# Fitting a nanobody to a glutathione-dependent peroxiredoxin

A site that places exposed hydrophobic side chains beside polar backbone groups poses a double problem: a binder must cover the former while compensating the latter for the water they lose. The glutathione-dependent peroxiredoxin from Paracoccaceae presented such a site, built from loops and a short stretch of helix. All structures and binding effects described here were computed by structure prediction, not measured in a laboratory.

Target sequence: MSIKPGDRLPEATLTRLSANGPDPVKLSDLTTGRKVVIFGLPGPFTGTCSTSHLPSFMRTAQAFKDKGVDEIICIAVNDAWVMDAWDKATGAGAAGVTLLADHASELTKALGQELTVPAIGFFSRSKRFALVAEDGVITHLQEEVAPGACDLTTGETLLSAL

Starting nanobody sequence: EVQLLESGGGEVQPGGSLRLSCAASGFSVRTSILSWYRQAPGKQREWVSTIDRGGKLMYAESVKGRFTISRDNAKNTLYLQMSSLRAEDTAVYYCAKLEIRNPLDPDDFHLYWGQGTLVTVKP

Numbering is sequential along each chain and follows no antibody scheme. Each mutant was made from, and compared with, the best design so far, called the reference.

In the starting model, the nanobody's framework and all three complementarity-determining regions (CDRs) met the target loop running from Gly112 to Phe122. CDR3 also reached target Thr46 to Cys49, Arg128 and Pro147.

## Along CDR3

Applied to the reference, I100L was predicted to be binding-neutral. Leucine lay against target Ile120 as isoleucine had, suggesting that either branching pattern could supply this hydrophobic contact. The starting design remained the reference.

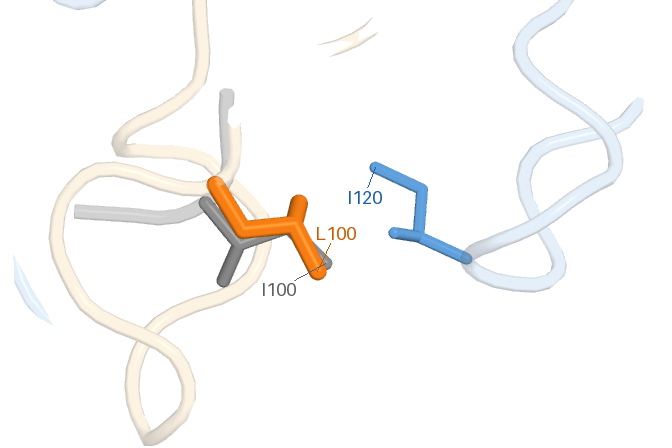
I100L beside target Ile120, with the old side chain in gray, the new one in orange and the target in blue. Dashes in these pictures mark polar contacts in a single prediction; only those that persist from model to model count as bonds in the text.

With D107L applied, predicted binding was greatly reduced. Binder Asp107 had hydrogen-bonded to target Thr46 and the backbone of Thr48 and Cys49, and had formed a salt bridge with target Arg128. Leucine can do none of this, which probably explained why the mutant could not be placed reliably on the target.

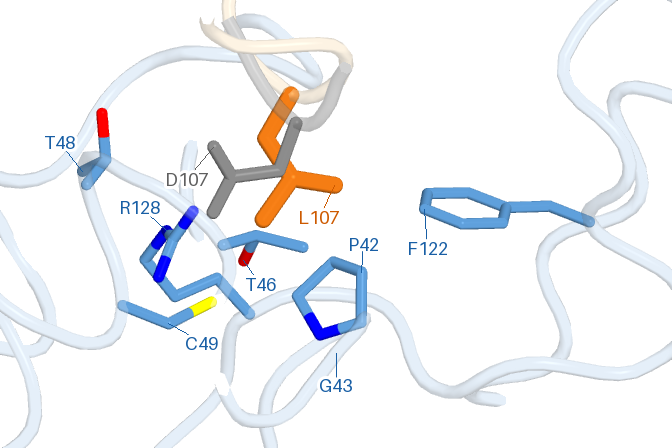
D107L among target residues including Thr46, Thr48, Cys49 and Arg128.

For L111F, computed binding was steady. Binder Leu111 had only grazed target Val117 and Pro147, whereas phenylalanine rested against both. Binder His110 lost its own contact with Pro147, however, so gain and loss may have cancelled. The replacement was not kept.

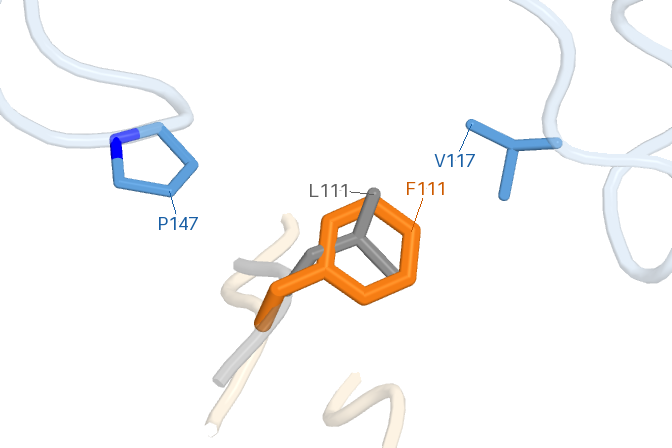
L111F with target Val117 and Pro147.

## The hydrophobic loop and its neighbors

According to the prediction, L98N with I100V made the binder much worse at holding the target. These CDR3 positions had covered target Val117 and Ile120, respectively, and no dependable complex emerged for the mutant. Asparagine put a polar amide at a nonpolar contact and valine shortened the other side chain, so either could have been responsible.

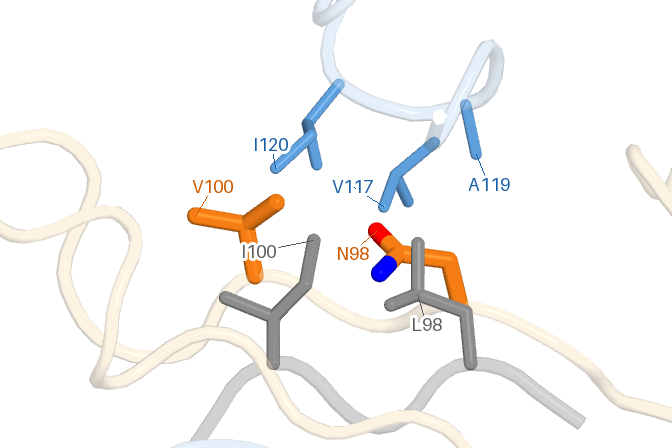
L98N and I100V with target Val117, Ala119 and Ile120.

Following L98F and F109M, modelled binding was sharply reduced. Binder Phe109 had spanned target Leu115, Val117, Ile120 and Phe122, but the mutant's position was uncertain. Flexible methionine may have been a poor substitute for that broad ring, although the added bulk at binder position 98 could also have contributed.

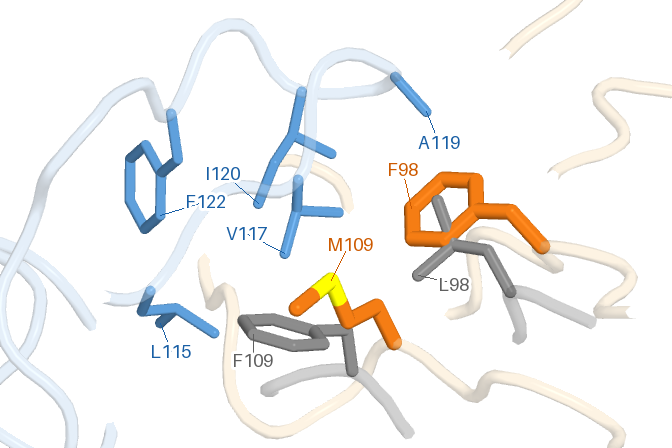
L98F and F109M with target Leu115, Val117, Ala119, Ile120 and Phe122.

With I33M, the nanobody was predicted to rank far below the reference as a binder. Ile33, in CDR1, had touched target Ala119, and the mutant had no well-defined binding geometry. A compact, branched side chain perhaps met alanine's small methyl group better than a longer, more mobile one could.

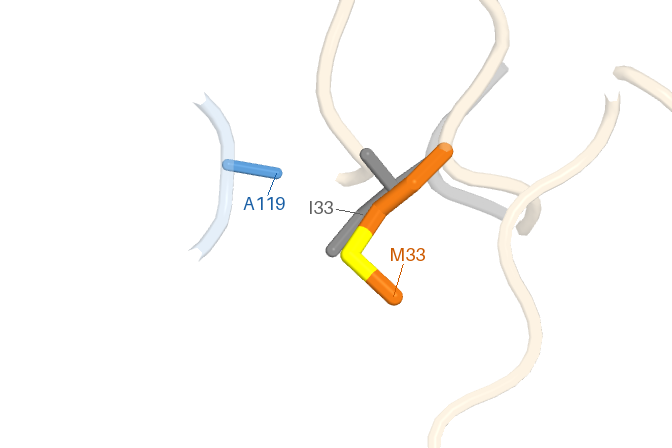
I33M beside target Ala119.

Applied together to the reference, L98M and H110M disfavored binding in the model. Binder Leu98 had contacted target Val117, and binder His110 had contacted target Pro147. Methionine is chemically compatible with both nonpolar partners, and without a trustworthy structure the loss went unexplained.

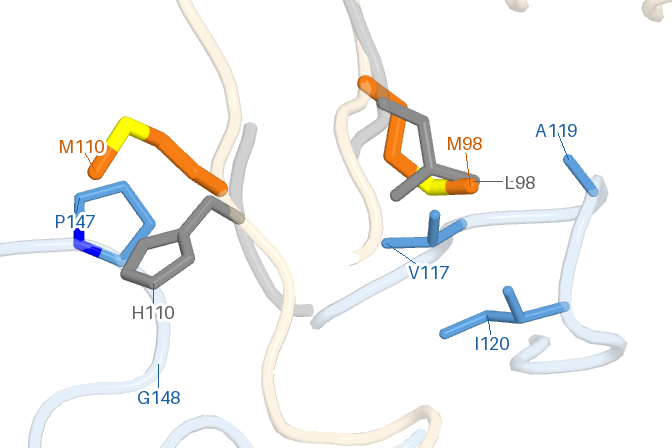
L98M and H110M with target residues including Val117, Ile120 and Pro147.

With L98F and I100Y applied, binding was expected to be maintained. Phenylalanine kept the contact with target Val117 and extended to Ala119 and Ile120, while tyrosine stayed against target Ile120. This part of the interface thus accommodated a pair of aromatic rings without evident benefit, and the reference was unchanged. The result pointed toward F109M as the cause of the earlier loss with L98F, although neither had been tested alone.

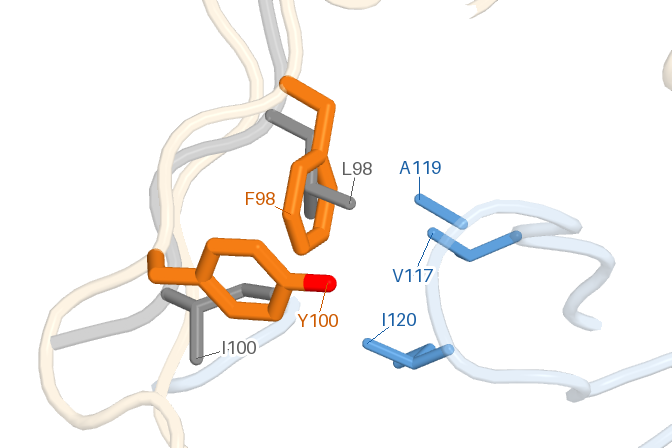
L98F and I100Y with target Val117, Ala119 and Ile120.

For F109V with H110D, predicted binding was much lower. No reliable arrangement of the two proteins was found. Valine was probably too small to cover the patch from target Leu115 to Phe122, and aspartate introduced a charge where histidine had met nonpolar target Pro147. The two effects could not be separated.

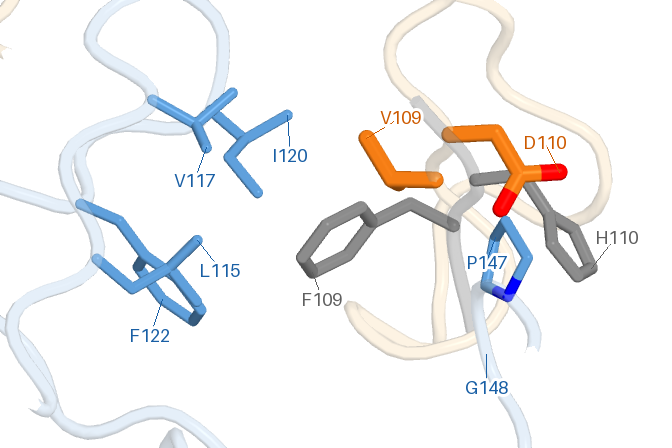
F109V and H110D with target residues including Leu115, Val117, Ile120, Phe122 and Pro147.

According to the prediction, I100G with D107H left the binder far less able to hold the target. The mutant could not be positioned with confidence. Glycine removed the side chain that had met target Ile120, and histidine removed the negative charge that had paired with target Arg128. Given the result for D107L, losing the aspartate may have been enough by itself.

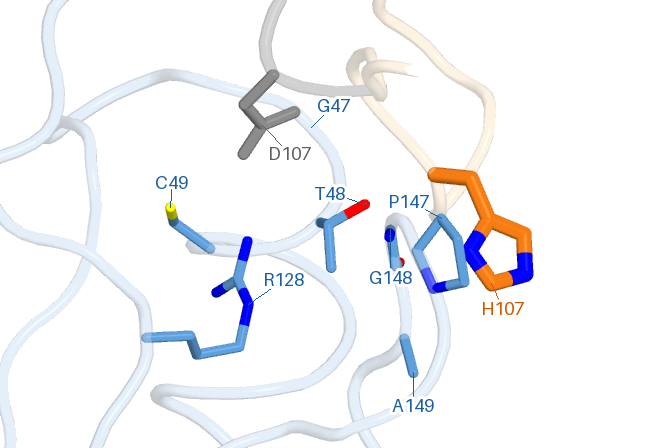
D107H, overlaid on the earlier design's pose, with target residues including Gly47, Thr48, Cys49 and Arg128.

## Between target Val117 and Pro147

Following L111I, computed binding was enhanced. Isoleucine settled against target Pro147, which leucine had only brushed. Binder Phe109 also reached that proline as binder His110 left it, and binder Asp107 gained a hydrogen bond to target Thr48. Those secondary changes had also appeared in the neutral L98F and I100Y mutant, so the fit of the β-branched isoleucine was the likelier source of the gain. This mutant became the reference.

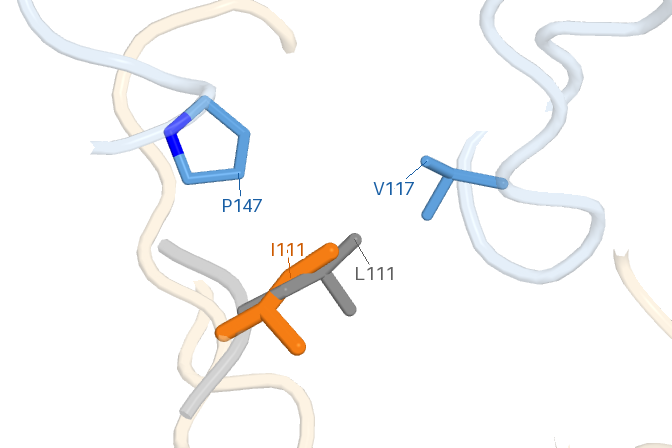
L111I with target Val117 and Pro147.

With L98R, the binder was expected to rank far below the new reference. Leucine had shielded target Val117, and the arginine mutant yielded no credible complex. Burying a long, charged side chain against a hydrocarbon surface is costly, which plausibly accounted for the loss.

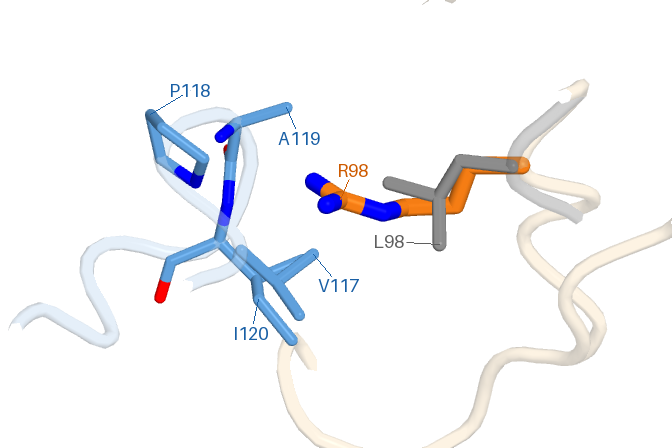
L98R, overlaid on the earlier design's pose, with target Val117, Pro118, Ala119 and Ile120.

Applied to the reference, R101L with I111F was predicted to disfavor binding. Binder position 101 made no consistent target contact as arginine or leucine. Phe111 touched target Val117 instead of Pro147, while binder Ile100 lost target Ile120 and binder Asp107 lost both its added hydrogen bond and a contact with target Phe122. The ring may have shifted CDR3, although an indirect effect of R101L could not be excluded.

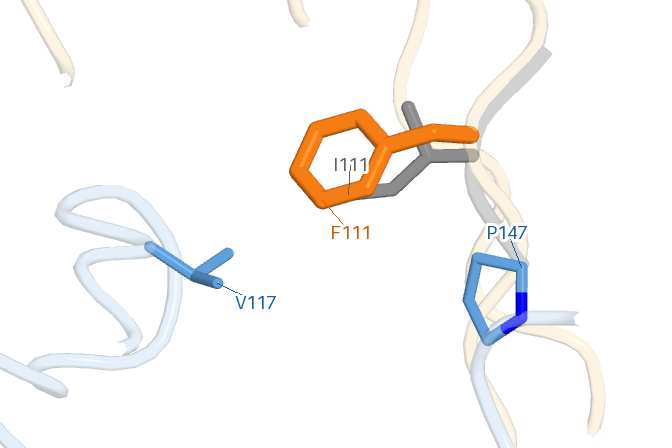
I111F with target Val117 and Pro147.

## The start of the target helix

With D105Y applied, modelled binding was enhanced. Asp105, in CDR3, had hydrogen-bonded to the backbone of target Gly47 and Thr48. Tyrosine gave up those bonds, stayed against Gly47 and reached target Thr51. Covering more of the helix, or removing a negative charge close to binder Asp107, may have outweighed the lost bonds. D105Y joined L111I in the reference.

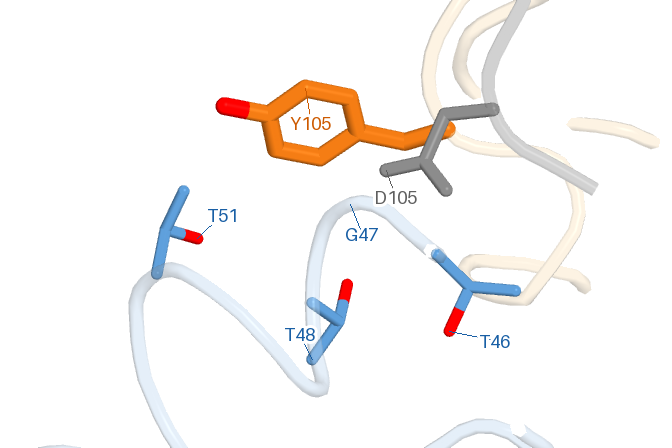
D105Y with target Thr46, Gly47, Thr48 and Thr51.

For Y105H with P106Q, predicted binding was higher. Histidine retained target Gly47 but not Thr51. Binder Pro106 had touched target Ile120 in the reference, whereas glutamine lay along target Thr46 and Phe122; meanwhile, binder Phe109 lost target Leu115. Glutamine's methylene groups and amide may have suited this boundary between polar and aromatic surfaces, but neither replacement could be credited alone. Both were carried forward.

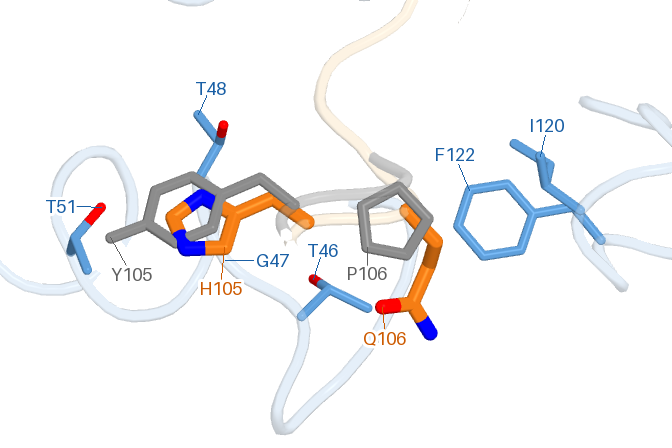
Y105H and P106Q with target residues including Thr46, Gly47, Thr51, Ile120 and Phe122.

According to the prediction, Q106V made the binder worse at holding the target. Valine kept target Phe122 but exchanged Thr46 for Ile120, the residue that proline had touched. Reaching toward Thr46 therefore seemed more useful here than added hydrophobicity, and glutamine was retained.

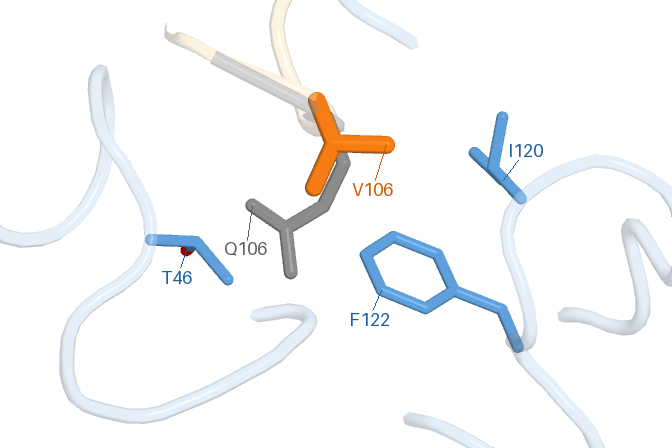
Q106V with target Thr46, Ile120 and Phe122.

## The interface as a whole

The best design differed from the start by D105H, P106Q and L111I. It ranked far above the starting nanobody in predicted binding, although its interface was modelled with only moderate confidence.

Final sequence: EVQLLESGGGEVQPGGSLRLSCAASGFSVRTSILSWYRQAPGKQREWVSTIDRGGKLMYAESVKGRFTISRDNAKNTLYLQMSSLRAEDTAVYYCAKLEIRNPLHQDDFHIYWGQGTLVTVKP

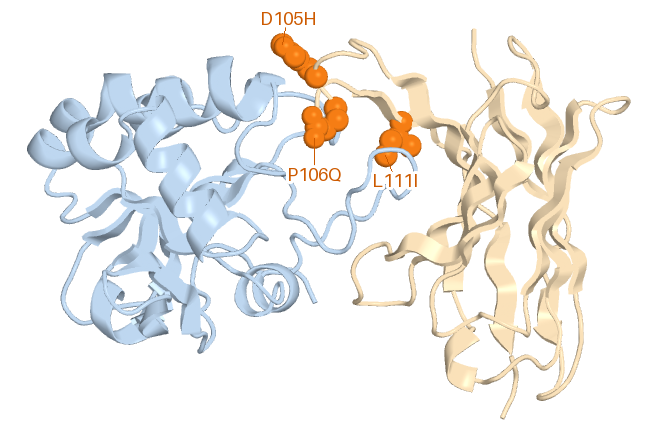
The final complex, with the target in pale blue, the binder in pale orange and the side chains that differ from the start as orange spheres.

The predictions favored a charged anchor beside a broad hydrophobic contact. The anchor was binder Asp107, which engaged target Thr46, the backbone of Gly47 to Cys49, and Arg128. The hydrophobic contact centered on binder Phe109, supported by Ile33 and Leu98, with isoleucine or leucine at position 100; aromatic residues at 98 and 100 were tolerated as a pair. Binder Tyr37, Gln44, Trp47 and Met58 also met the target loop but were never varied.

Around this core, the models preferred isoleucine at binder position 111 against target Pro147, and histidine at 105 together with glutamine at 106 near the helix. They argued against removing the carboxylate at 107 and against arginine at 98, methionine at 33 or valine at 106. Replacing the ring at 109 also appeared unfavorable, although it was only tested alongside other replacements.